# Fitting a minibinder to the helices and loops of PqqD

The site on coenzyme PQQ synthesis protein D (PqqD) posed a mixed chemical problem: a binder had to cover nonpolar side chains on the target's helices while accommodating the charges and exposed loop backbone beside them.

Target sequence: MKMIDITDRLNFEENSCLIIKGKEIEVNSDAPSMLKVLQFMSGDAGAKEVNEAYETLFPEESREKLAKLKLSFDDLIVVIKAAVELITGEKQEKE

Starting minibinder, 85 residues: GEEELERRLWEIHELANRAYIEAFGEPLGISREKVRELVLGLLDPKASRGMVEFQFFPIELAARHSPRARRRAEAFKRRIRRLRQ

Structure prediction before any mutation:
Amino acid sequence: MKMIDITDRLNFEENSCLIIKGKEIEVNSDAPSMLKVLQFMSGDAGAKEVNEAYETLFPEESREKLAKLKLSFDDLIVVIKAAVELITGEKQEKE
Amino acid sequence: GEEELERRLWEIHELANRAYIEAFGEPLGISREKVRELVLGLLDPKASRGMVEFQFFPIELAARHSPRARRRAEAFKRRIRRLRQ
């Protein structure tokens, strides 16, 4: 069996944060989380899929902070979109 | 009209989907019928704004992988916001 170590070919990125009312809200930025979020958003997305995206993007500590803000549903969607844009924007080519 | 907006969004989807396949190896999985439903929701003042934005977002995000699709998606969003005012 042949094996290859590709560790030095990888760029292990640190998690990114959103700032909301001065609080740092950490966002999961790994590829599996990103793909799950896009998958939840396809098809007939409803409240369940919104919640699944929320739980995927935000670790427990971040969710505790967000819960204290008592966001409306529309505001929660703004936060979710910002989180996804943050992690994808950090990986896109600068122009 | 609704038919023009559906056509525009479908064209954006086609460009975004092609770029998404190149990047991730899978299609977005959004049918033309779903795009039509999305346009109707975007124009319906009684529809949840957040839910409609959440449903639109996969196309918007995939469009980031194609400069042409990205510009069209941003223009489409501005058009929709003006129609909802």

Each candidate was made from the best design so far, the incumbent, and compared with it. However plausible, the structures and binding effects here were all computed, not measured.

## Q55W and L61Y

On binder helix 3, Q55 hydrogen-bonded to the backbone of target A45, and L61 rested against target T88. With both replaced by aromatics, predicted affinity decreased sharply. No reliable pose emerged; a lost bond or crowding may have been responsible.

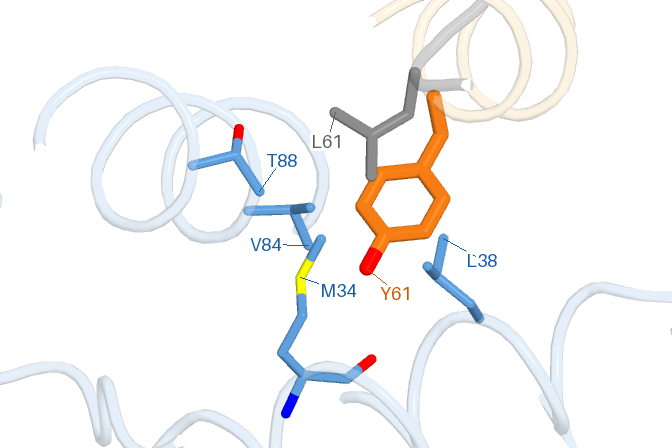
L61Y overlaid on the earlier pose near target M34, L38, V84 and T88, with the old side chain gray, the new orange and target residues blue. These views use one predicted model apiece and draw its polar contacts as dashes; the text goes by what most predictions agree on, which may be fewer bonds.

## F57L

Binder F57, also on helix 3, lay against target M41, K81, V84 and E85. Leucine made a much poorer predicted binder. The complex could not be placed confidently, suggesting that a smaller, branched group could not substitute for the broad ring.

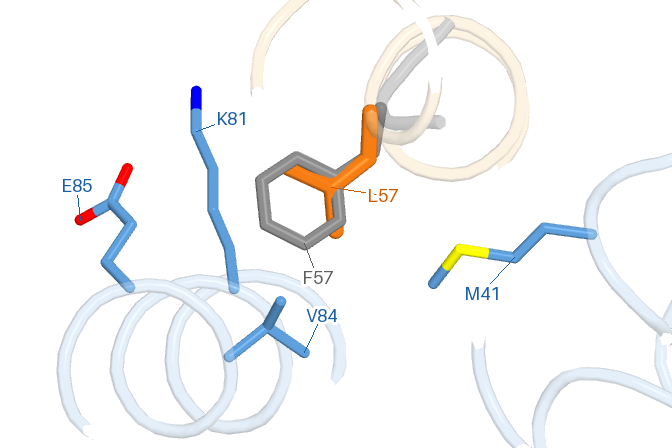
F57L beside target M41, K81, V84 and E85.

## K34N and F57L

This candidate combined the same ring removal with replacement of K34, on binder helix 2, which formed a salt bridge with target D44. Computed binding went down. The drop was smaller than with F57L alone, but no dependable pose showed why.

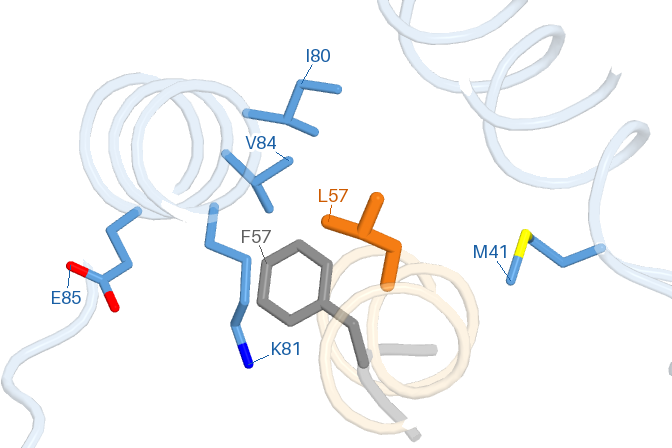
F57L among target M41, I80, K81, V84 and E85.

## R64K

Binder R64, on helix 3, touched and hydrogen-bonded to target Q92. Lysine decreased predicted affinity greatly and left the pose uncertain. Since the charge was conserved, arginine's reach or its several hydrogen-bond donors probably mattered.

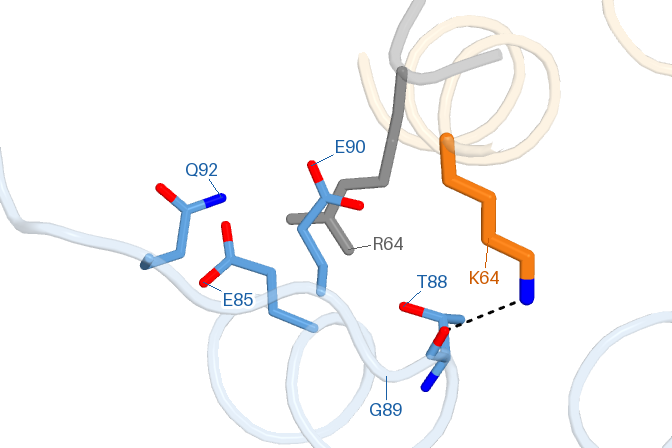
R64K near target E85, T88, E90 and Q92.

## R49H and E60D

On helix 3, binder R49 grazed target D74, while binder E60 paired with target K81. Computed binding went down steeply, with no trustworthy pose. The shorter aspartate may have fallen short of the lysine, though neither replacement was tested alone.

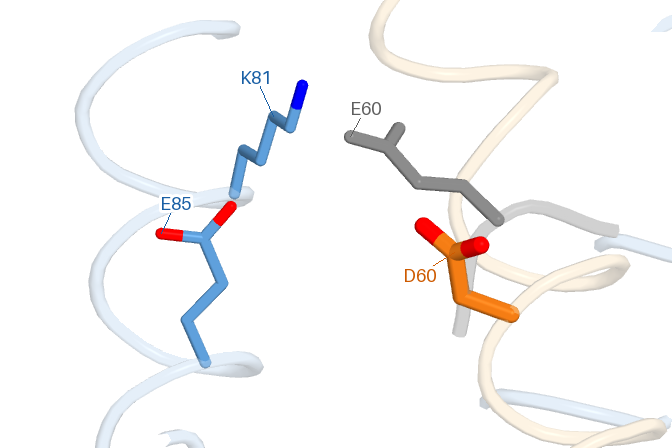
E60D with target K81 and E85.

## Y20Q and F54Y

Y20, on binder helix 1, brushed target L38; F54, on helix 3, nestled among target M41, A45, E49, V50, A53 and I77. The candidate was a far poorer predicted binder. Without a settled pose, I could not tell which replacement did the damage.

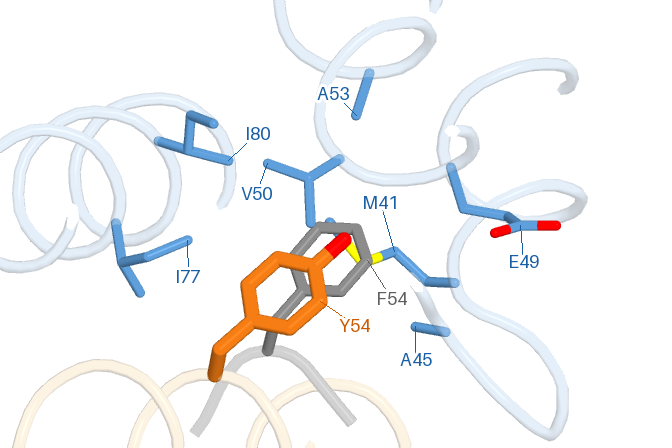
F54Y among target M41, A45, E49, V50 and I77.

## F54H

Histidine alone replaced binder F54 in that largely nonpolar pocket. Predicted affinity decreased markedly, and no convincing complex formed. A smaller, more polar ring probably filled the space poorly and was costlier to remove from water.

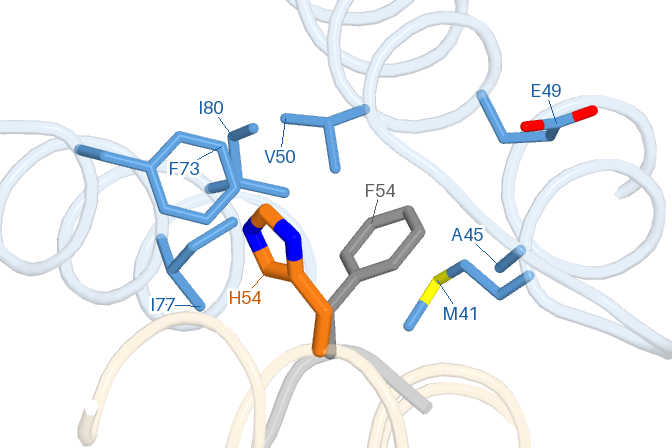
F54H overlaid on the earlier pose near target M41, V50, F73 and I77.

## F54N and E60D

These replacements shortened both the binder's pocket residue F54 and E60, the partner of target K81. Computed binding went far down. The pose was unresolved, but asparagine plausibly left the pocket underfilled, with aspartate's share unknown.

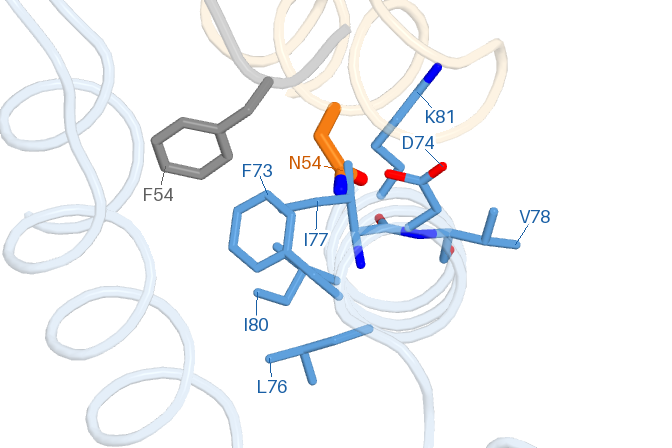
F54N overlaid on the earlier pose near target F73, I77, I80 and K81.

## E26Q and A73L

Neither E26, in a binder loop, nor A73, on binder helix 4, touched the target consistently. Predicted affinity increased greatly, and this candidate displaced the starting design as incumbent.

Binder Q26 now skimmed target L38, Q39 and S42. Binder R70 gained a salt bridge with target E93, while binder R64 lost its hydrogen bond to target Q92. Removing a charge may have eased the loop's approach, or leucine, still without steady target contact, may have settled helix 4.

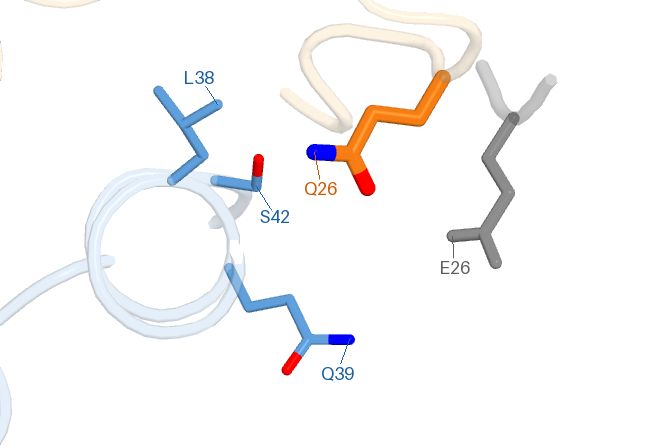
E26Q beside target L38, Q39 and S42.

## L61H and R70N

In the incumbent, binder L61 leaned on target E90, and binder R70 paired with target E93. Replacing both gave a poorer predicted binder. The histidine touched target L38 and T88 and hydrogen-bonded to E90, but binder H65 lost its own bond to that glutamate, and the asparagine found no steady partner. The losses apparently outweighed the gains.

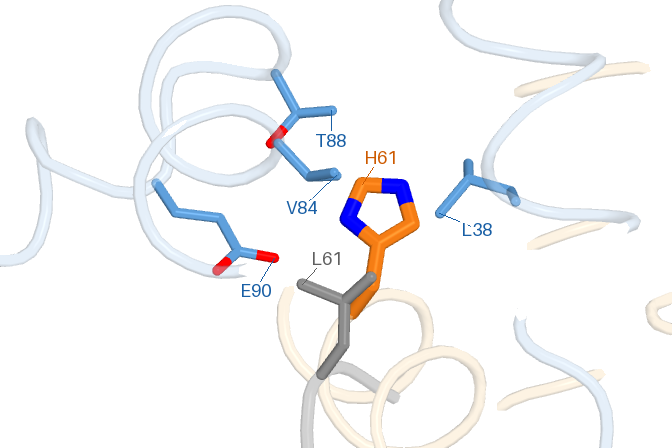
L61H among target L38, V84, T88 and E90.

## R49K and F54Y

Binder R49 still lightly touched target D74, and binder F54 occupied its pocket. Computed binding went up, and both replacements were kept.

The tyrosine retained much of the packing and hydrogen-bonded to the backbone of target F40 and E49. The lysine only grazed target D74, and binder E53 lost its salt bridge with target K81. The hydroxyl offered an attractive but unisolated explanation; its earlier failure might have reflected Y20Q or the different background.

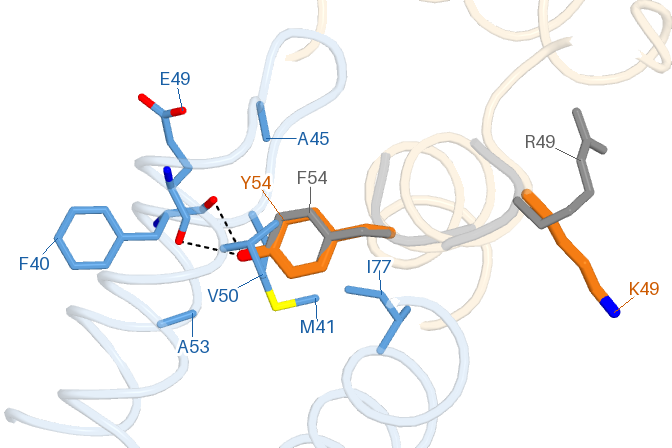
F54Y and R49K with target F40, M41, E49, V50 and I77.

## F57L alongside Y54

Binder F57 still covered target M41, K81, V84 and E85 when leucine was tried in this incumbent. Predicted affinity again decreased sharply, with no reliable pose. The intervening changes had apparently not made the ring dispensable.

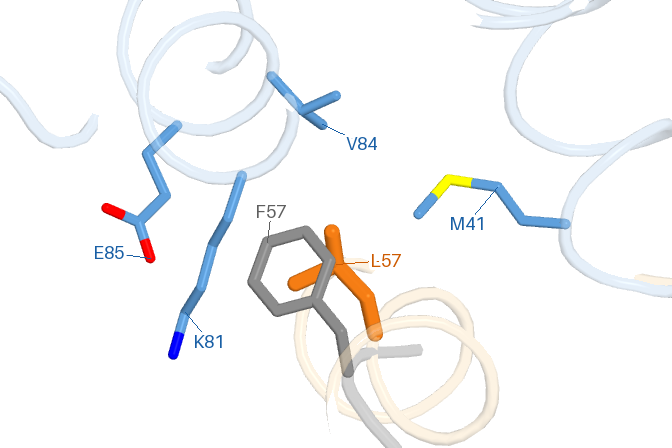
F57L against target M41, K81, V84 and E85.

## F57W

Tryptophan offered those same four target residues a larger ring than binder F57. It made a much poorer predicted binder, whose placement was uncertain. Together with leucine, this suggested a need for phenylalanine's particular size and shape.

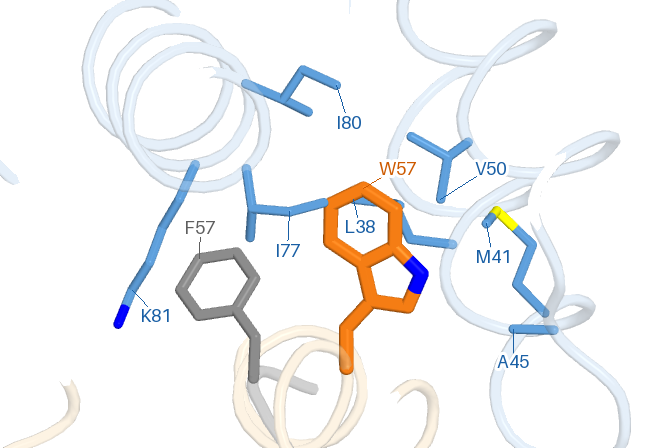
F57W near target L38, M41, I77, I80 and K81.

## K34E and L61F

Binder K34 lay against target D44, while binder L61 made glancing contact with target L38, V84, T88 and E90. Computed binding went down substantially. The new glutamate sat near target D44, probably repelling it. The phenylalanine met target T88 as binder F24 lost that contact, so competition between rings may also have contributed.

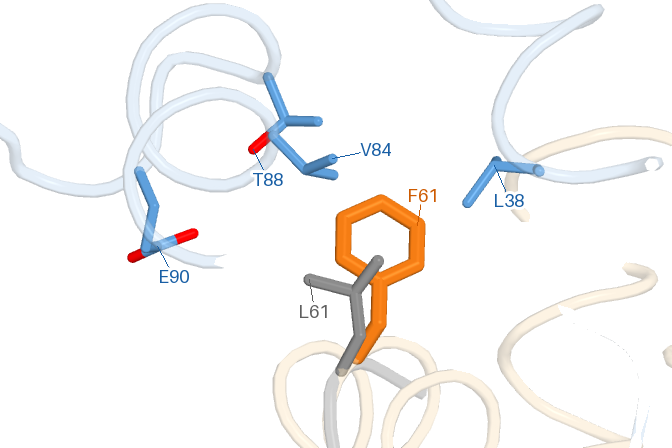
L61F among target L38, V84, T88 and E90.

## K49E

This replacement reversed the charge of binder K49, which just reached target D74. Predicted affinity decreased. Although binder E53 regained its salt bridge with target K81, the new glutamate lay near target D74, making repulsion the likely cost.

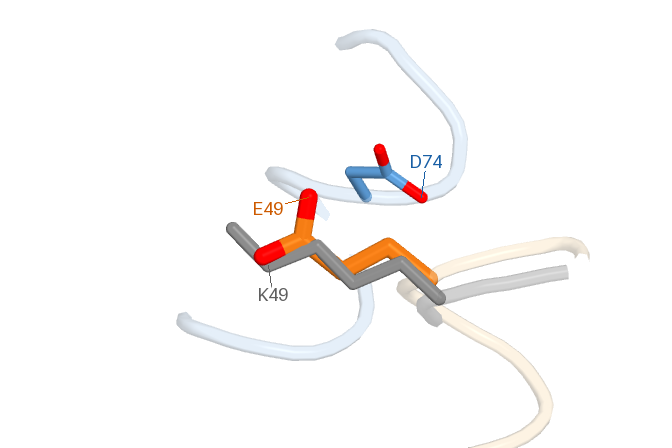
K49E beside target D74.

## M51T and R70N

M51, on binder helix 3, contacted target G46, A47, V50 and F73; binder R70 paired with target E93. The result was a far poorer predicted binder without a credible pose. Losing methionine's nonpolar reach, the salt bridge, or both could have explained it.

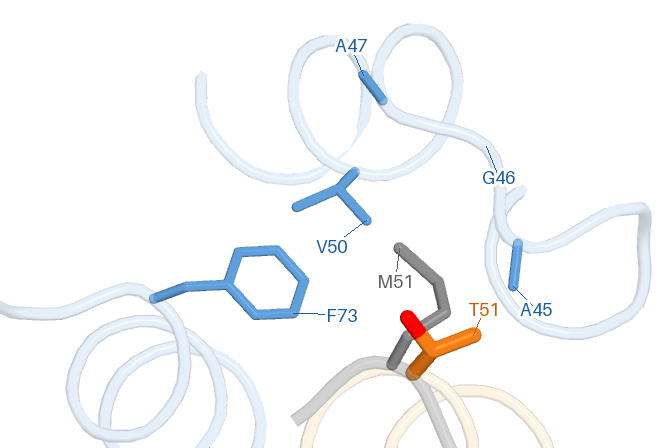
M51T near target G46, A47, V50 and F73.

## I30K

The binder's loop residue I30 scarcely reached target G43. With lysine, computed binding went up, giving a new incumbent. Binder K30 hydrogen-bonded to the backbone of target G43, and binder Q26 to that of target Q39. Better loop anchoring apparently outweighed the loss of binder E60's salt bridge with target K81 and binder R64's packing against target E90.

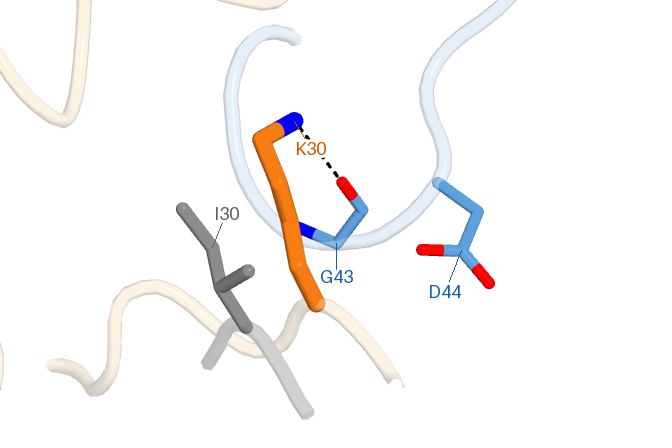
I30K beside target G43 and D44.

## K34F

Binder K34 rested on target D44, by now without its original salt bridge. Phenylalanine increased predicted affinity and was carried forward.

The ring covered target D44 and A45. Binder F24 and K30 gained packing against target E90 and G43, respectively, and the backbone of binder P27 hydrogen-bonded to target S42. A broad, neutral side chain probably seated this target loop better.

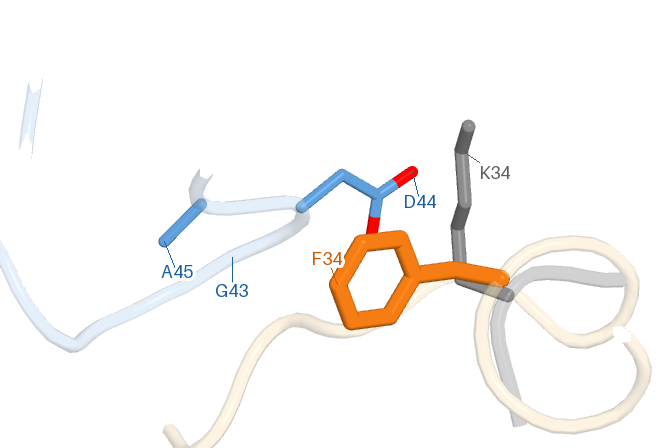
K34F against target G43, D44 and A45.

## L61S

Serine replaced binder L61, which lay against target E90. Computed binding went down sharply. The serine hydrogen-bonded to that glutamate, but binder F24 and M51 lost packing against target E90 and V50, respectively. Binder Q26 switched its hydrogen bond from the backbone of target Q39 to L38, and binder K30 gained one to the backbone of target M41. The new polar contacts seemingly could not make up for leucine's bulk.

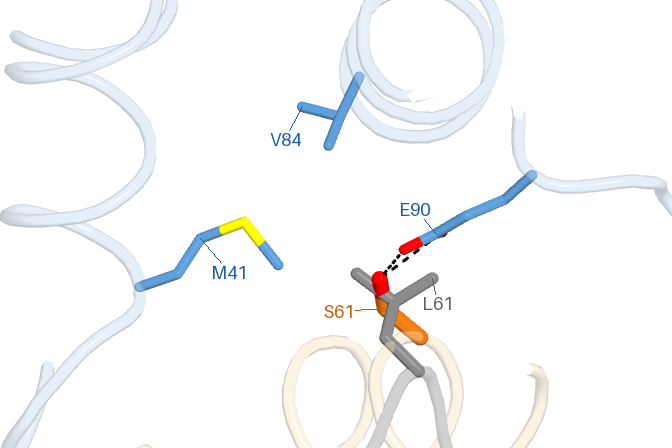
L61S near target M41, V84 and E90.

## The resulting design

The best design carried E26Q, I30K, K34F, R49K, F54Y and A73L. It was a far better predicted binder than the start, with a confidently modelled interface.

Final sequence: GEEELERRLWEIHELANRAYIEAFGQPLGKSREFVRELVLGLLDPKASKGMVEYQFFPIELAARHSPRARRRLEAFKRRIRRLRQ

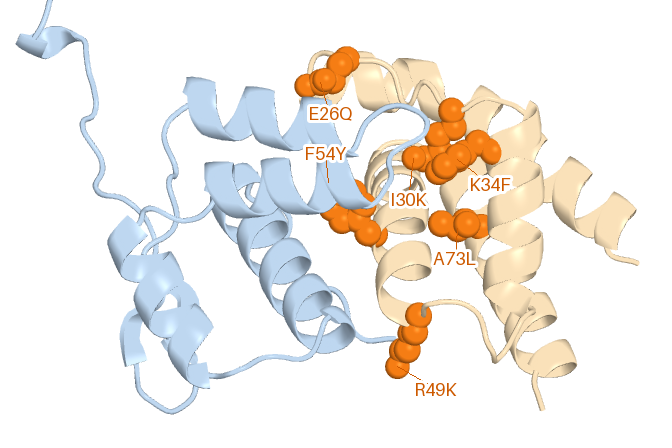
The final complex, with the target pale blue, the binder pale orange and side chains changed from the start as orange spheres.

## What PqqD wanted from a binder

The predictions favored a closely fitted core on binder helix 3: methionine at 51 against target V50 and F73, phenylalanine at 57 across target M41 and V84, and a six-membered aromatic ring at 54, where tyrosine also reached target backbone. Leucine at 61 and arginine at 64 were best retained; the latter finally paired with target E85 and E90.

Around that core, they favored hydrogen-bond donors at binder positions 26 and 30 facing target backbone, phenylalanine at 34 over target D44 and A45, and positive residues at binder 49 and 70 near target D74 and E93. Among the gains, only I30K and K34F were isolated.

They disfavored resizing binder F57, small polar residues at binder 54 or 61, and acidic groups near target D74 and probably D44. An added hydrogen bond was not enough when surrounding packing was lost.